# Side-chain replacements in a minibinder against a cupin

The target is a Cupin type-2 domain-containing protein from Solirubrobacterales.

Target sequence: MHDLWLPGGVRTEIRLTGEDTAGAFTLLVDEAPPGWELPPHRHLVESETIHVTGGTMWLALGGEDERMEVPAGSTVHLPPGLLHAGGTAGDEPLERVVIFSPAGIEEFFAAIGQESQDAQIDGPELLRLAGEYGWEFS

Starting binder: MKYSFIVFRGGETVRFEIEDADEDTLIAVLLEIAGVDLKELMERSERFRELFSEYIEIEEDGSVVIRRR

This is the structural model for those sequences.
């Protein structure tokens, strides 16, 4: 099974696709390095449920500067449209199980991901693709 | 094993914990939180039924129960 590498060096394994779940959800496991983060964004289509299995995730909501920490053993559910930013807290890799509902996010990840750990994508192209798949960056 | 949950819903935050859950129970809880209608999915997808029928029991009132096997 081949891993998919997303921008920022995130190793992603899609465990259940929309084909497996009749479109109901996509389930993936990922690992992000220390220092990884996403700027404020929202998912217009999908809810996102994040269960941390290793390390600690930081999360900031609604464009606020204040961060909360989500350690291993904790889960956060983000409904569609909720503005959030997040990333790896501390010096340990962040490991997660992530469920997007409904399914379909795997098409976006396939468009921006690569087979190589050195996944790079031009910023304007990333924003264009994000828009096509219902992601909205602030 | 103790698991903590934070669910954000329209300006409201719901927090709860589950103790002594195994991995199958955790996955079921994550799917319920994600809004997946497991009963409906089991009814309409042969592929999903084949993968998960041994672990999921749907009670008469529509609630989802995970069998420990």
């Amino acid at each position: 099974m081949h891993d998919l590498w997303l921008p920022g060096g995130v190793r992603t394994e899609i465990r259940l696709t929309g084909e497996d779940t009749a479109g109901a959800f996509t389930l993936l496991v990922d690992e992000a390095p220390p220092g990884w983060e996403l700027p404020p964004h929202r998912h217009l289509v999908e809810s996102e449920t994040i269960h941390v299995t290793g390390g600690t995730m930081w999360l900031a909501l609604g464009g606020e500067d204040e961060r909360m920490e989500v350690p291993a053993g904790s889960t956060v559910h983000l409904p569609p449209g909720l503005l959030h930013a997040g990333g790896t807290a501390g010096d340990e890799p962040l490991e997660r199980v992530v469920i997007f509902s409904p399914a379909g996010i795997e098409e976006f990840f396939a468009a921006i991901g690569q087979e190589s750990q050195d996944a790079q994508i031009d910023g304007p192209e990333l924003l264009r693709l994000a828009g096509e798949y219902g992601w909205e960056f602030s | 094993m103790k698991y903590s949950f934070i669910v954000f819903r329209g300006g409201e935050t719901v927090r709860f914990e589950i103790e002594d859950a195994d991995e199958d129970t955790l996955i079921a809880v994550l799917l319920e939180i994600a809004g997946v209608d497991l009963k409906e999915l089991m009814e309409r997808s042969e592929r999903f039924r084949e993968l998960f029928s041994e672990y999921i029991e749907i009670e008469e009132d529509g609630s989802v129960v995970i069998r420990r096997r």

All structures and binding outcomes described here are computed predictions, not measurements.

1. Ser4Gln/Ser45Phe ranks lower than the starting binder, which serves as the parent. In the parent, Ser4 in the first strand pairs through its backbone with target Gly73 and Thr75, while loop residue Ser45 grazes target Ala22. The variant cannot be placed reliably on the target, and neither replacement can be blamed alone.

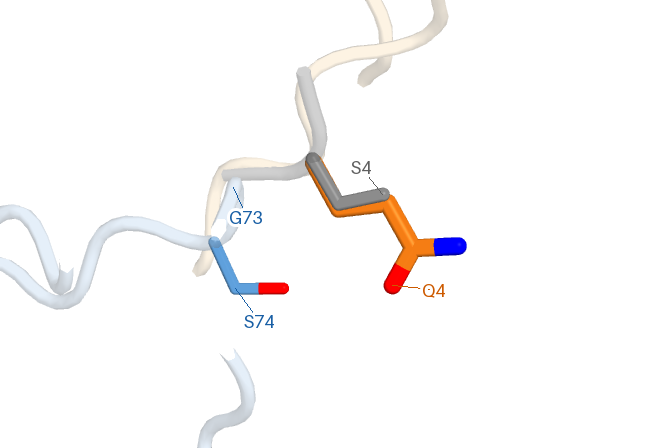
Ser4Gln beside target Gly73 and Ser74, with the old side chain gray, the new one orange and target residues blue. Each close-up shows one of several predicted models, with close polar atoms joined by dashes; the text goes by what most predictions agree on, which may be fewer bonds.

2. Arg47Thr is expected to hurt binding. From the binder's third helix, arginine lies against target Glu19 and Asp20 and forms a salt bridge with the latter. Threonine hardly reaches Asp20, suggesting that it is too short for this acidic patch.

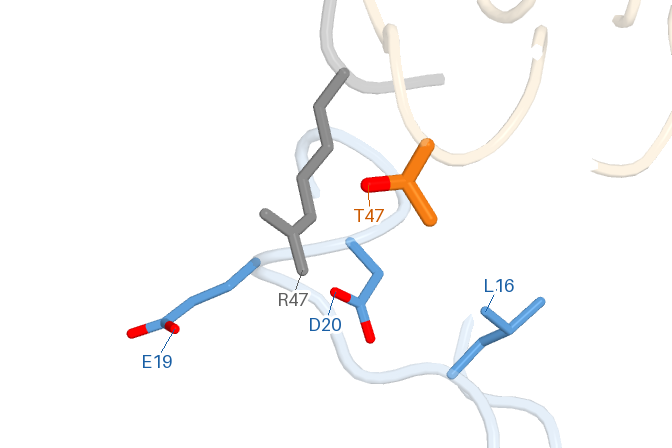
Arg47Thr with target Leu16, Glu19 and Asp20.

3. With Arg47Ser, predicted affinity is lower. Serine hydrogen-bonds to the backbone of target Asp20, but this apparently cannot make up for the longer side chain's lost contacts.

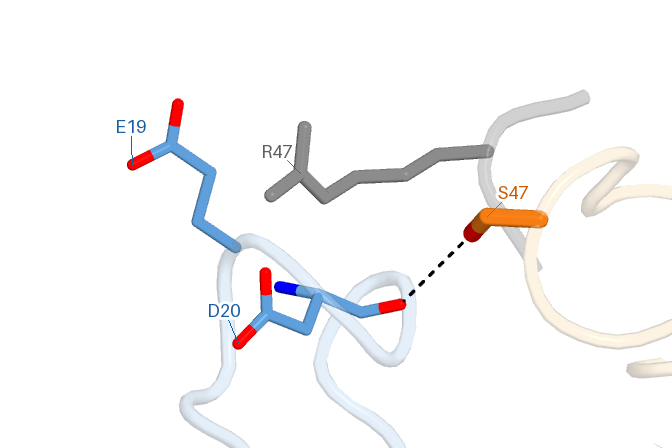
Arg47Ser with target Glu19 and Asp20.

4. Phe5Leu/Phe48Tyr ranks far lower. The parent's Phe5 rests on target Thr75, and its Phe48, in the third helix, on target Phe25. Removing one ring or adding a hydroxyl to the other could disturb this packing, but the variant's placement is too uncertain to tell.

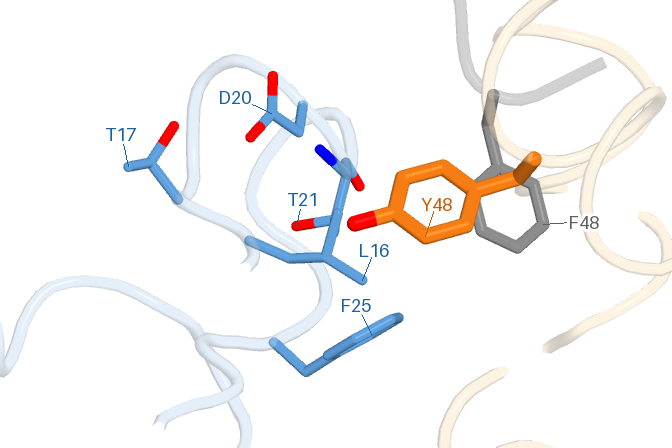
Phe48Tyr, laid onto the parent's pose, with target Leu16, Thr17, Asp20, Thr21 and Phe25.

5. Leu30His/Leu41Phe/Arg47Lys is predicted to destabilize the complex. Each binder helix is altered: Leu30 meets target His51 and Thr75, Leu41 meets target Ala24, and Arg47 pairs with target Asp20. Burying a polar histidine may be costly, though no dependable binding mode emerges and the three effects cannot be separated.

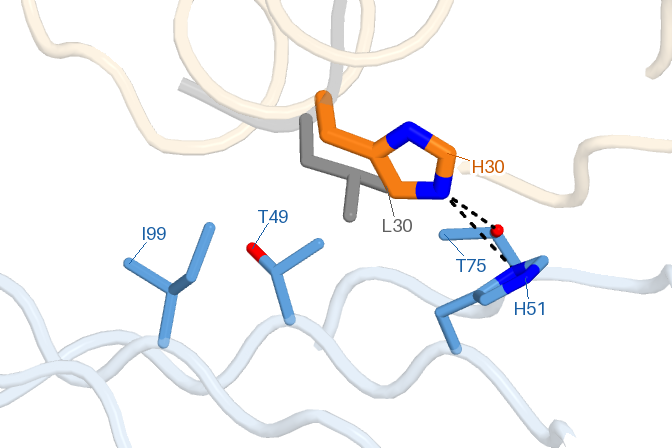
Leu30His with target Thr49, His51, Thr75 and Ile99.

6. Leu26Phe ranks lower. Leucine, in the binder's first helix, sits against target His51. A rigid ring may be too bulky there, but the variant's contacts cannot be assigned with confidence.

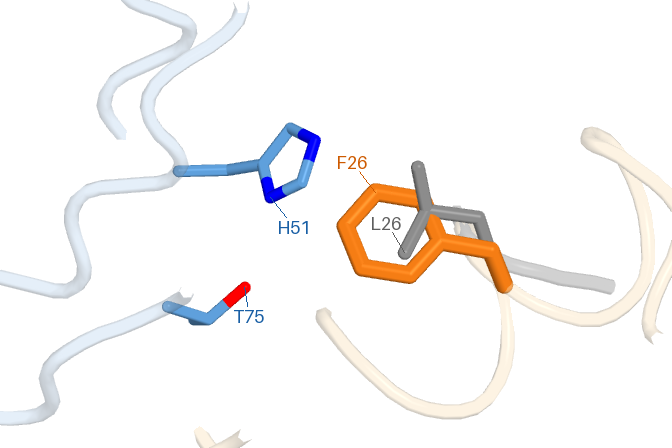
Leu26Phe with target His51 and Thr75.

7. Ile33Val/Leu41Val ranks higher and becomes the parent. Binder Val33 keeps the contact with target His77 and adds a hydrogen bond to it from its backbone. Position 41 shifts from target Ala24 to Thr21, and binder Ser45 gains a hydrogen bond to the backbone of target Asp20. The smaller side chains may let the helices settle better, although either replacement could be responsible.

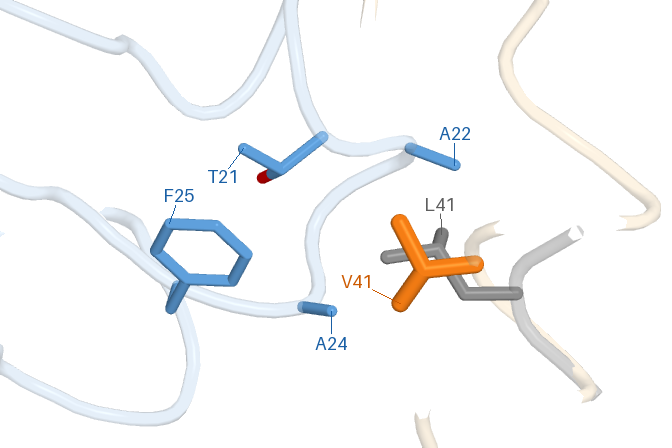
Leu41Val with target Thr21, Ala22, Ala24 and Phe25.

8. For Phe8Arg/Phe48His, predicted affinity is far lower. Binder Phe8 occupies a hydrophobic patch around target Leu61 and Leu78, while binder Phe48 meets target Phe25. Charged or polar groups probably suit these surfaces poorly, and the variant finds no convincing position on the target.

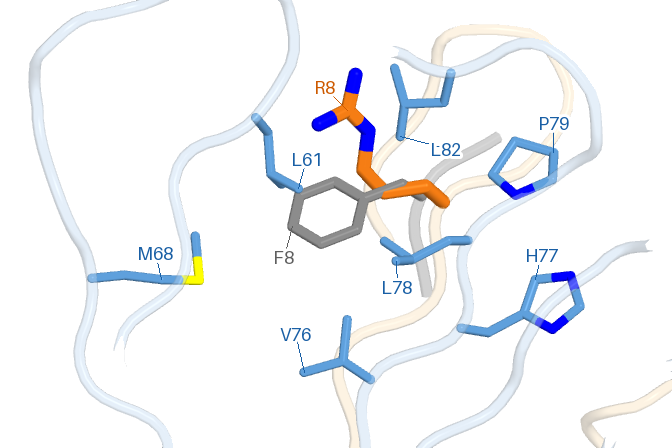
Phe8Arg with target Leu61, Met68, Val76, His77, Leu78, Pro79 and Leu82.

9. Ser4Ala/Phe48Trp is expected to hurt. Alanine preserves the strand's backbone hydrogen bonds but loses contact with target Ser74. Tryptophan keeps target Phe25 and also reaches Leu16. With contacts both gained and lost, the cause of the decline is unclear.

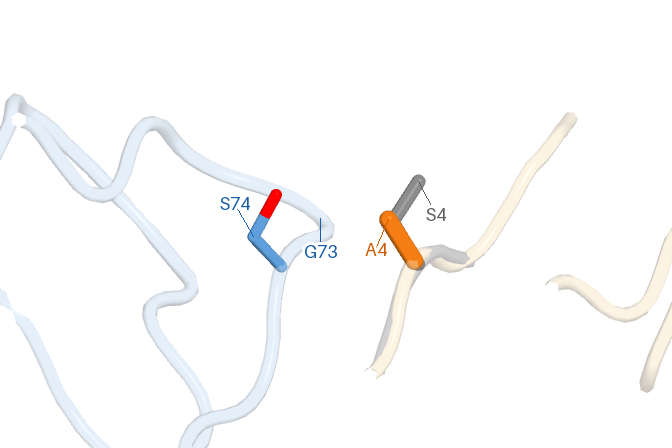
Ser4Ala with target Gly73 and Ser74.

10. Leu30Met is predicted to stabilize the complex and is carried forward. Leucine touches target His51, Thr75 and Ile99; methionine keeps these and adds target Thr49 and Val97. Binder Ile27 and Leu51 also pick up target Leu27 and Leu16, respectively, although binder Val33 loses its hydrogen bond. The flexible, nonpolar chain may fit the face of the target's sheet more comfortably than leucine does.

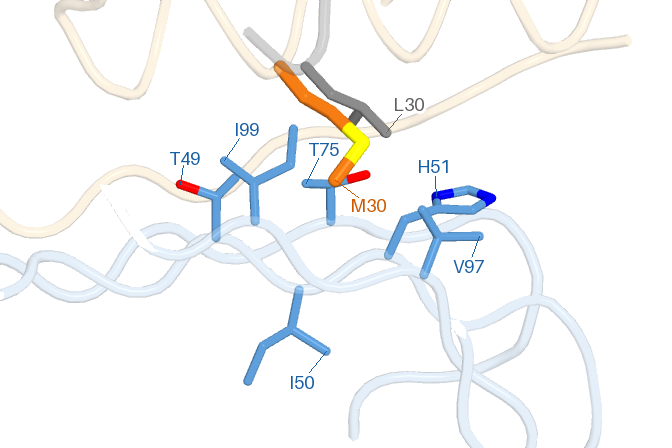
Leu30Met with target Thr49, Ile50, His51, Thr75, Val97 and Ile99.

11. Ala21Pro/Met30Glu/Val41Ala ranks far lower. Glutamate hydrogen-bonds to target His51 and Thr75 but gives up Thr49, Val97 and Ile99, and binder Leu26, Ile27 and Leu31 each lose packing. Binder Ala41 no longer reaches target Thr21, while the binder's loop position 21 has no lasting contact in either form. A charge on the helix's nonpolar face is a plausible cause, though not an isolated one.

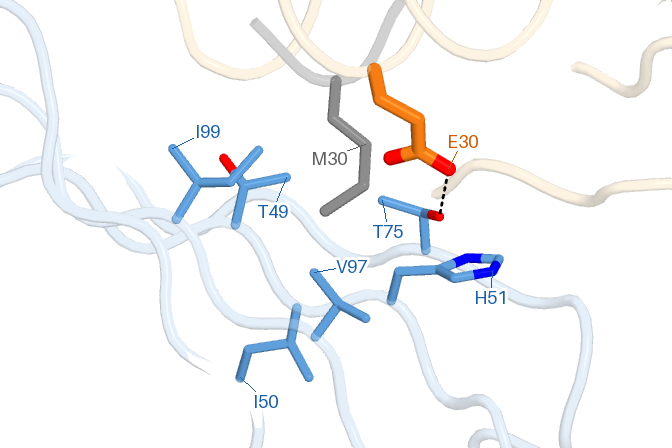
Met30Glu with target Thr49, Ile50, His51, Thr75, Val97 and Ile99.

12. Ser4Leu/Ile6Ala/Leu31Ile is predicted to destabilize the complex greatly. Backbone pairing survives, but the three positions lose their contacts with target Ser74, Val76 and Ile99, respectively, and packing thins elsewhere. Strand hydrogen bonds seem insufficient without the surrounding side-chain fit.

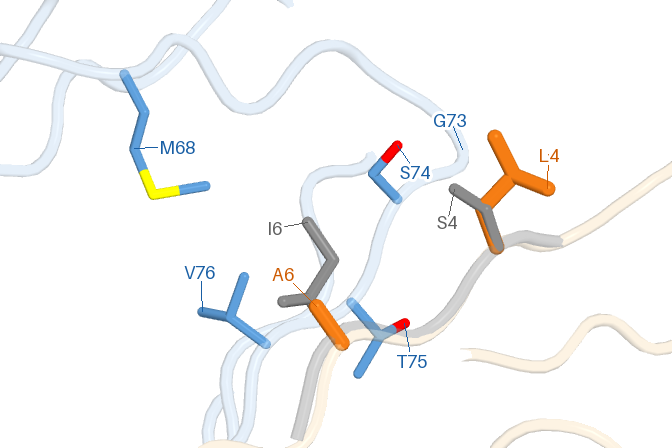
Ile6Ala and Ser4Leu with target Met68, Gly73, Ser74, Thr75 and Val76.

13. Predicted affinity is lower with Phe48Leu. Leucine still meets target Phe25 and adds Thr21, while binder Met30 loses target Val97. Because this replacement stands alone, it suggests that a phenyl ring fits against target Phe25 better than a branched aliphatic group.

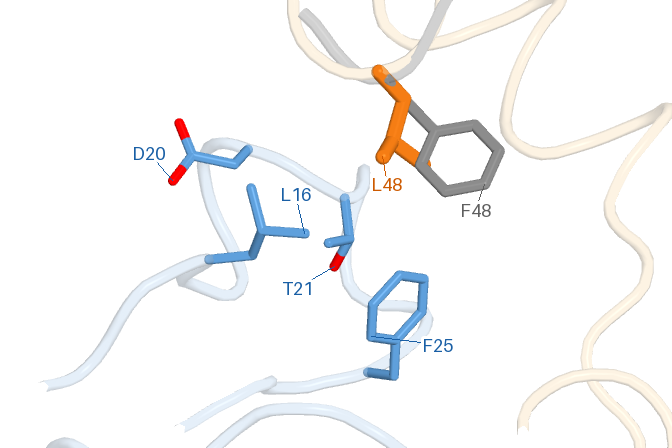
Phe48Leu with target Leu16, Asp20, Thr21 and Phe25.

14. Arg47Gln ranks about level with the parent and is not adopted. Glutamine loses the salt bridge but stays against target Asp20. Taken with threonine and serine, which were tried on an earlier parent, this suggests that reach matters more here than charge.

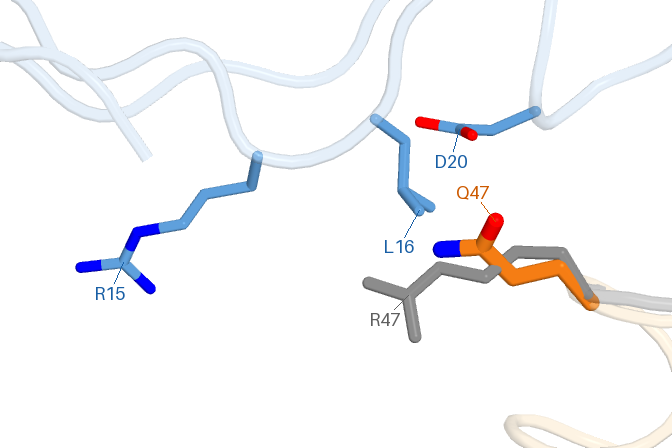
Arg47Gln with target Arg15, Leu16 and Asp20.

15. Ser4Arg/Asp24Lys/Ile56Val is expected to help and becomes the parent. Arginine retains the backbone pairing with target Gly73 and Thr75 but loses serine's hydrogen bond to target Ser74. Binder positions 24 and 56 make no persistent target contact before or after. The binder becomes less negatively charged, but the contacts do not explain the gain.

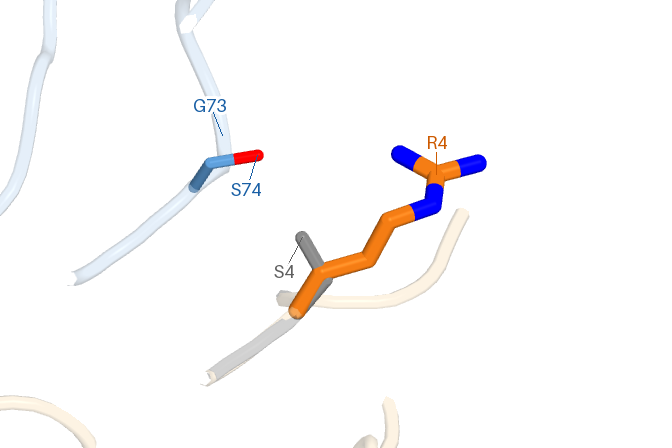
Ser4Arg with target Gly73 and Ser74.

16. Met30Ile leaves predicted affinity essentially unchanged, so methionine stays. Isoleucine holds target His51, Thr75 and Ile99 but loses Thr49 and Val97, while the backbone of binder Ala34 gains a hydrogen bond to target Ser47. Methionine's extra contacts thus appear dispensable, and may not be why it outranks leucine.

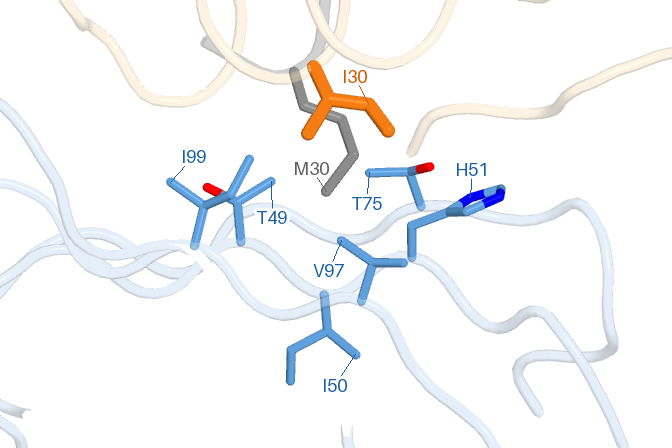
Met30Ile with target Thr49, Ile50, His51, Thr75, Val97 and Ile99.

17. Phe5Ala ranks far lower. Alanine only brushes target Thr75, where the ring had rested. Binder Ile6 also loses target Val76, and binder Met30 loses target Thr75, so the ring probably helps seat both strand and helix.

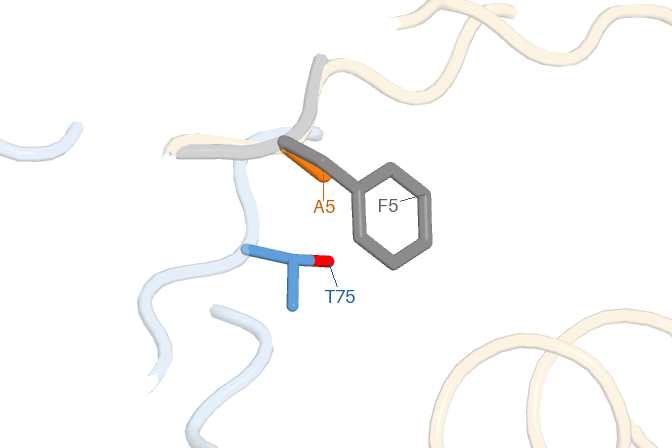
Phe5Ala with target Thr75.

18. Val7Ser/Leu31Met is expected to hurt considerably. Serine gives up valine's contact with target His77, and methionine keeps target Phe25 but loses Ile99. Binder Ile6 and Phe8 also part from target Val76 and Leu78, respectively. The strand appears to loosen, though either replacement could drive the decline.

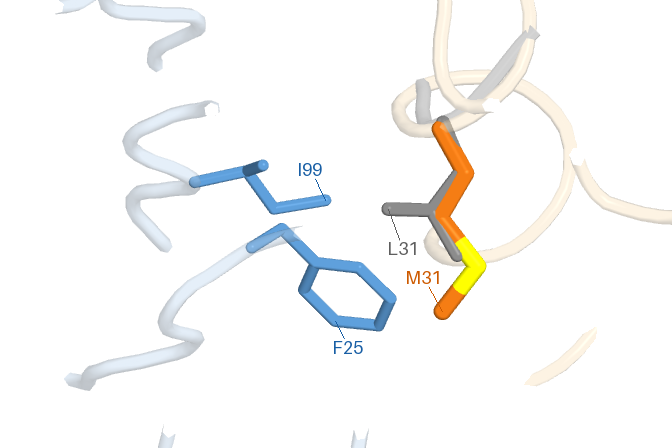
Leu31Met with target Phe25 and Ile99.

19. Ile6Met ranks about the same, and the parent is retained. Methionine preserves the backbone hydrogen bonds to target Thr75 and His77 but loses the contact with Val76, which by itself seems to matter little.

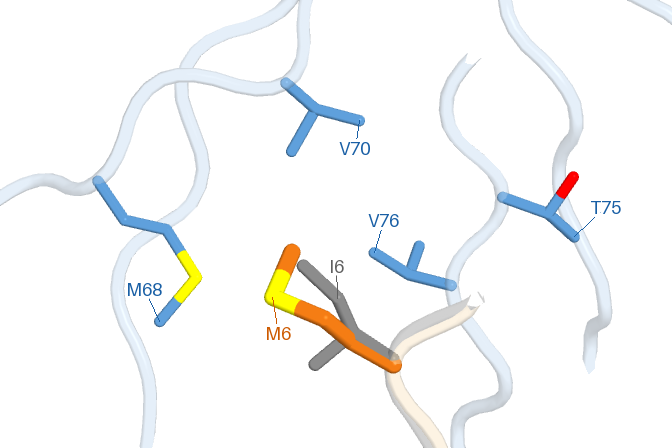
Ile6Met with target Met68, Val70, Thr75 and Val76.

The best design is the parent from trial 15, carrying Ser4Arg/Asp24Lys/Leu30Met/Ile33Val/Leu41Val/Ile56Val. It ranks far higher than the starting binder, and its interface is predicted with confidence.

Final binder: MKYRFIVFRGGETVRFEIEDADEKTLIAVMLEVAGVDLKEVMERSERFRELFSEYVEIEEDGSVVIRRR

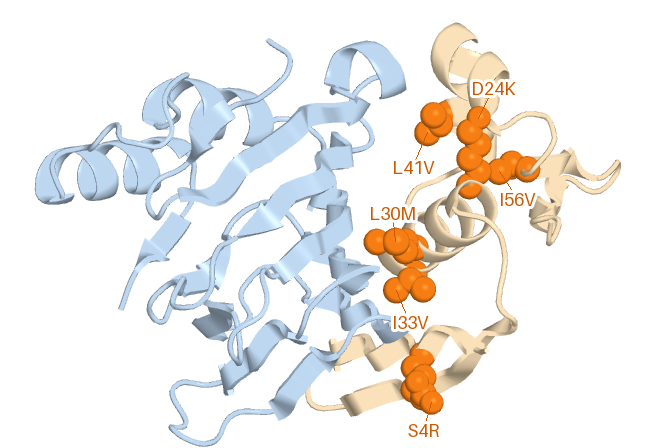
The final complex, with the target pale blue, the binder pale orange and side chains that differ from the start as orange spheres.

The predictions favor a binder whose first strand pairs, through the backbone of positions 4, 6 and 8, with target Gly73, Thr75 and His77. Nonpolar side chains support that pairing. The evidence is clearest for binder Phe5, while Val7 and Phe8 are implicated only by combined replacements. Position 6 accepts isoleucine or methionine, and position 4 accommodates arginine.

On the binder's helices, the predictions favor methionine or isoleucine at 30 against target His51, Thr75 and Ile99, flanked by leucines at 26 and 31. They also favor valines at 33 and 41, taken as a pair, phenylalanine at 48 against target Phe25, and a long polar side chain, arginine or glutamine, at 47 beside target Asp20.

They disfavor alanine at binder position 5, phenylalanine at 26, short side chains at 47 and leucine at 48. On the less direct evidence of combined replacements, polar or charged groups are also best avoided at positions 7, 8, 30 and 48.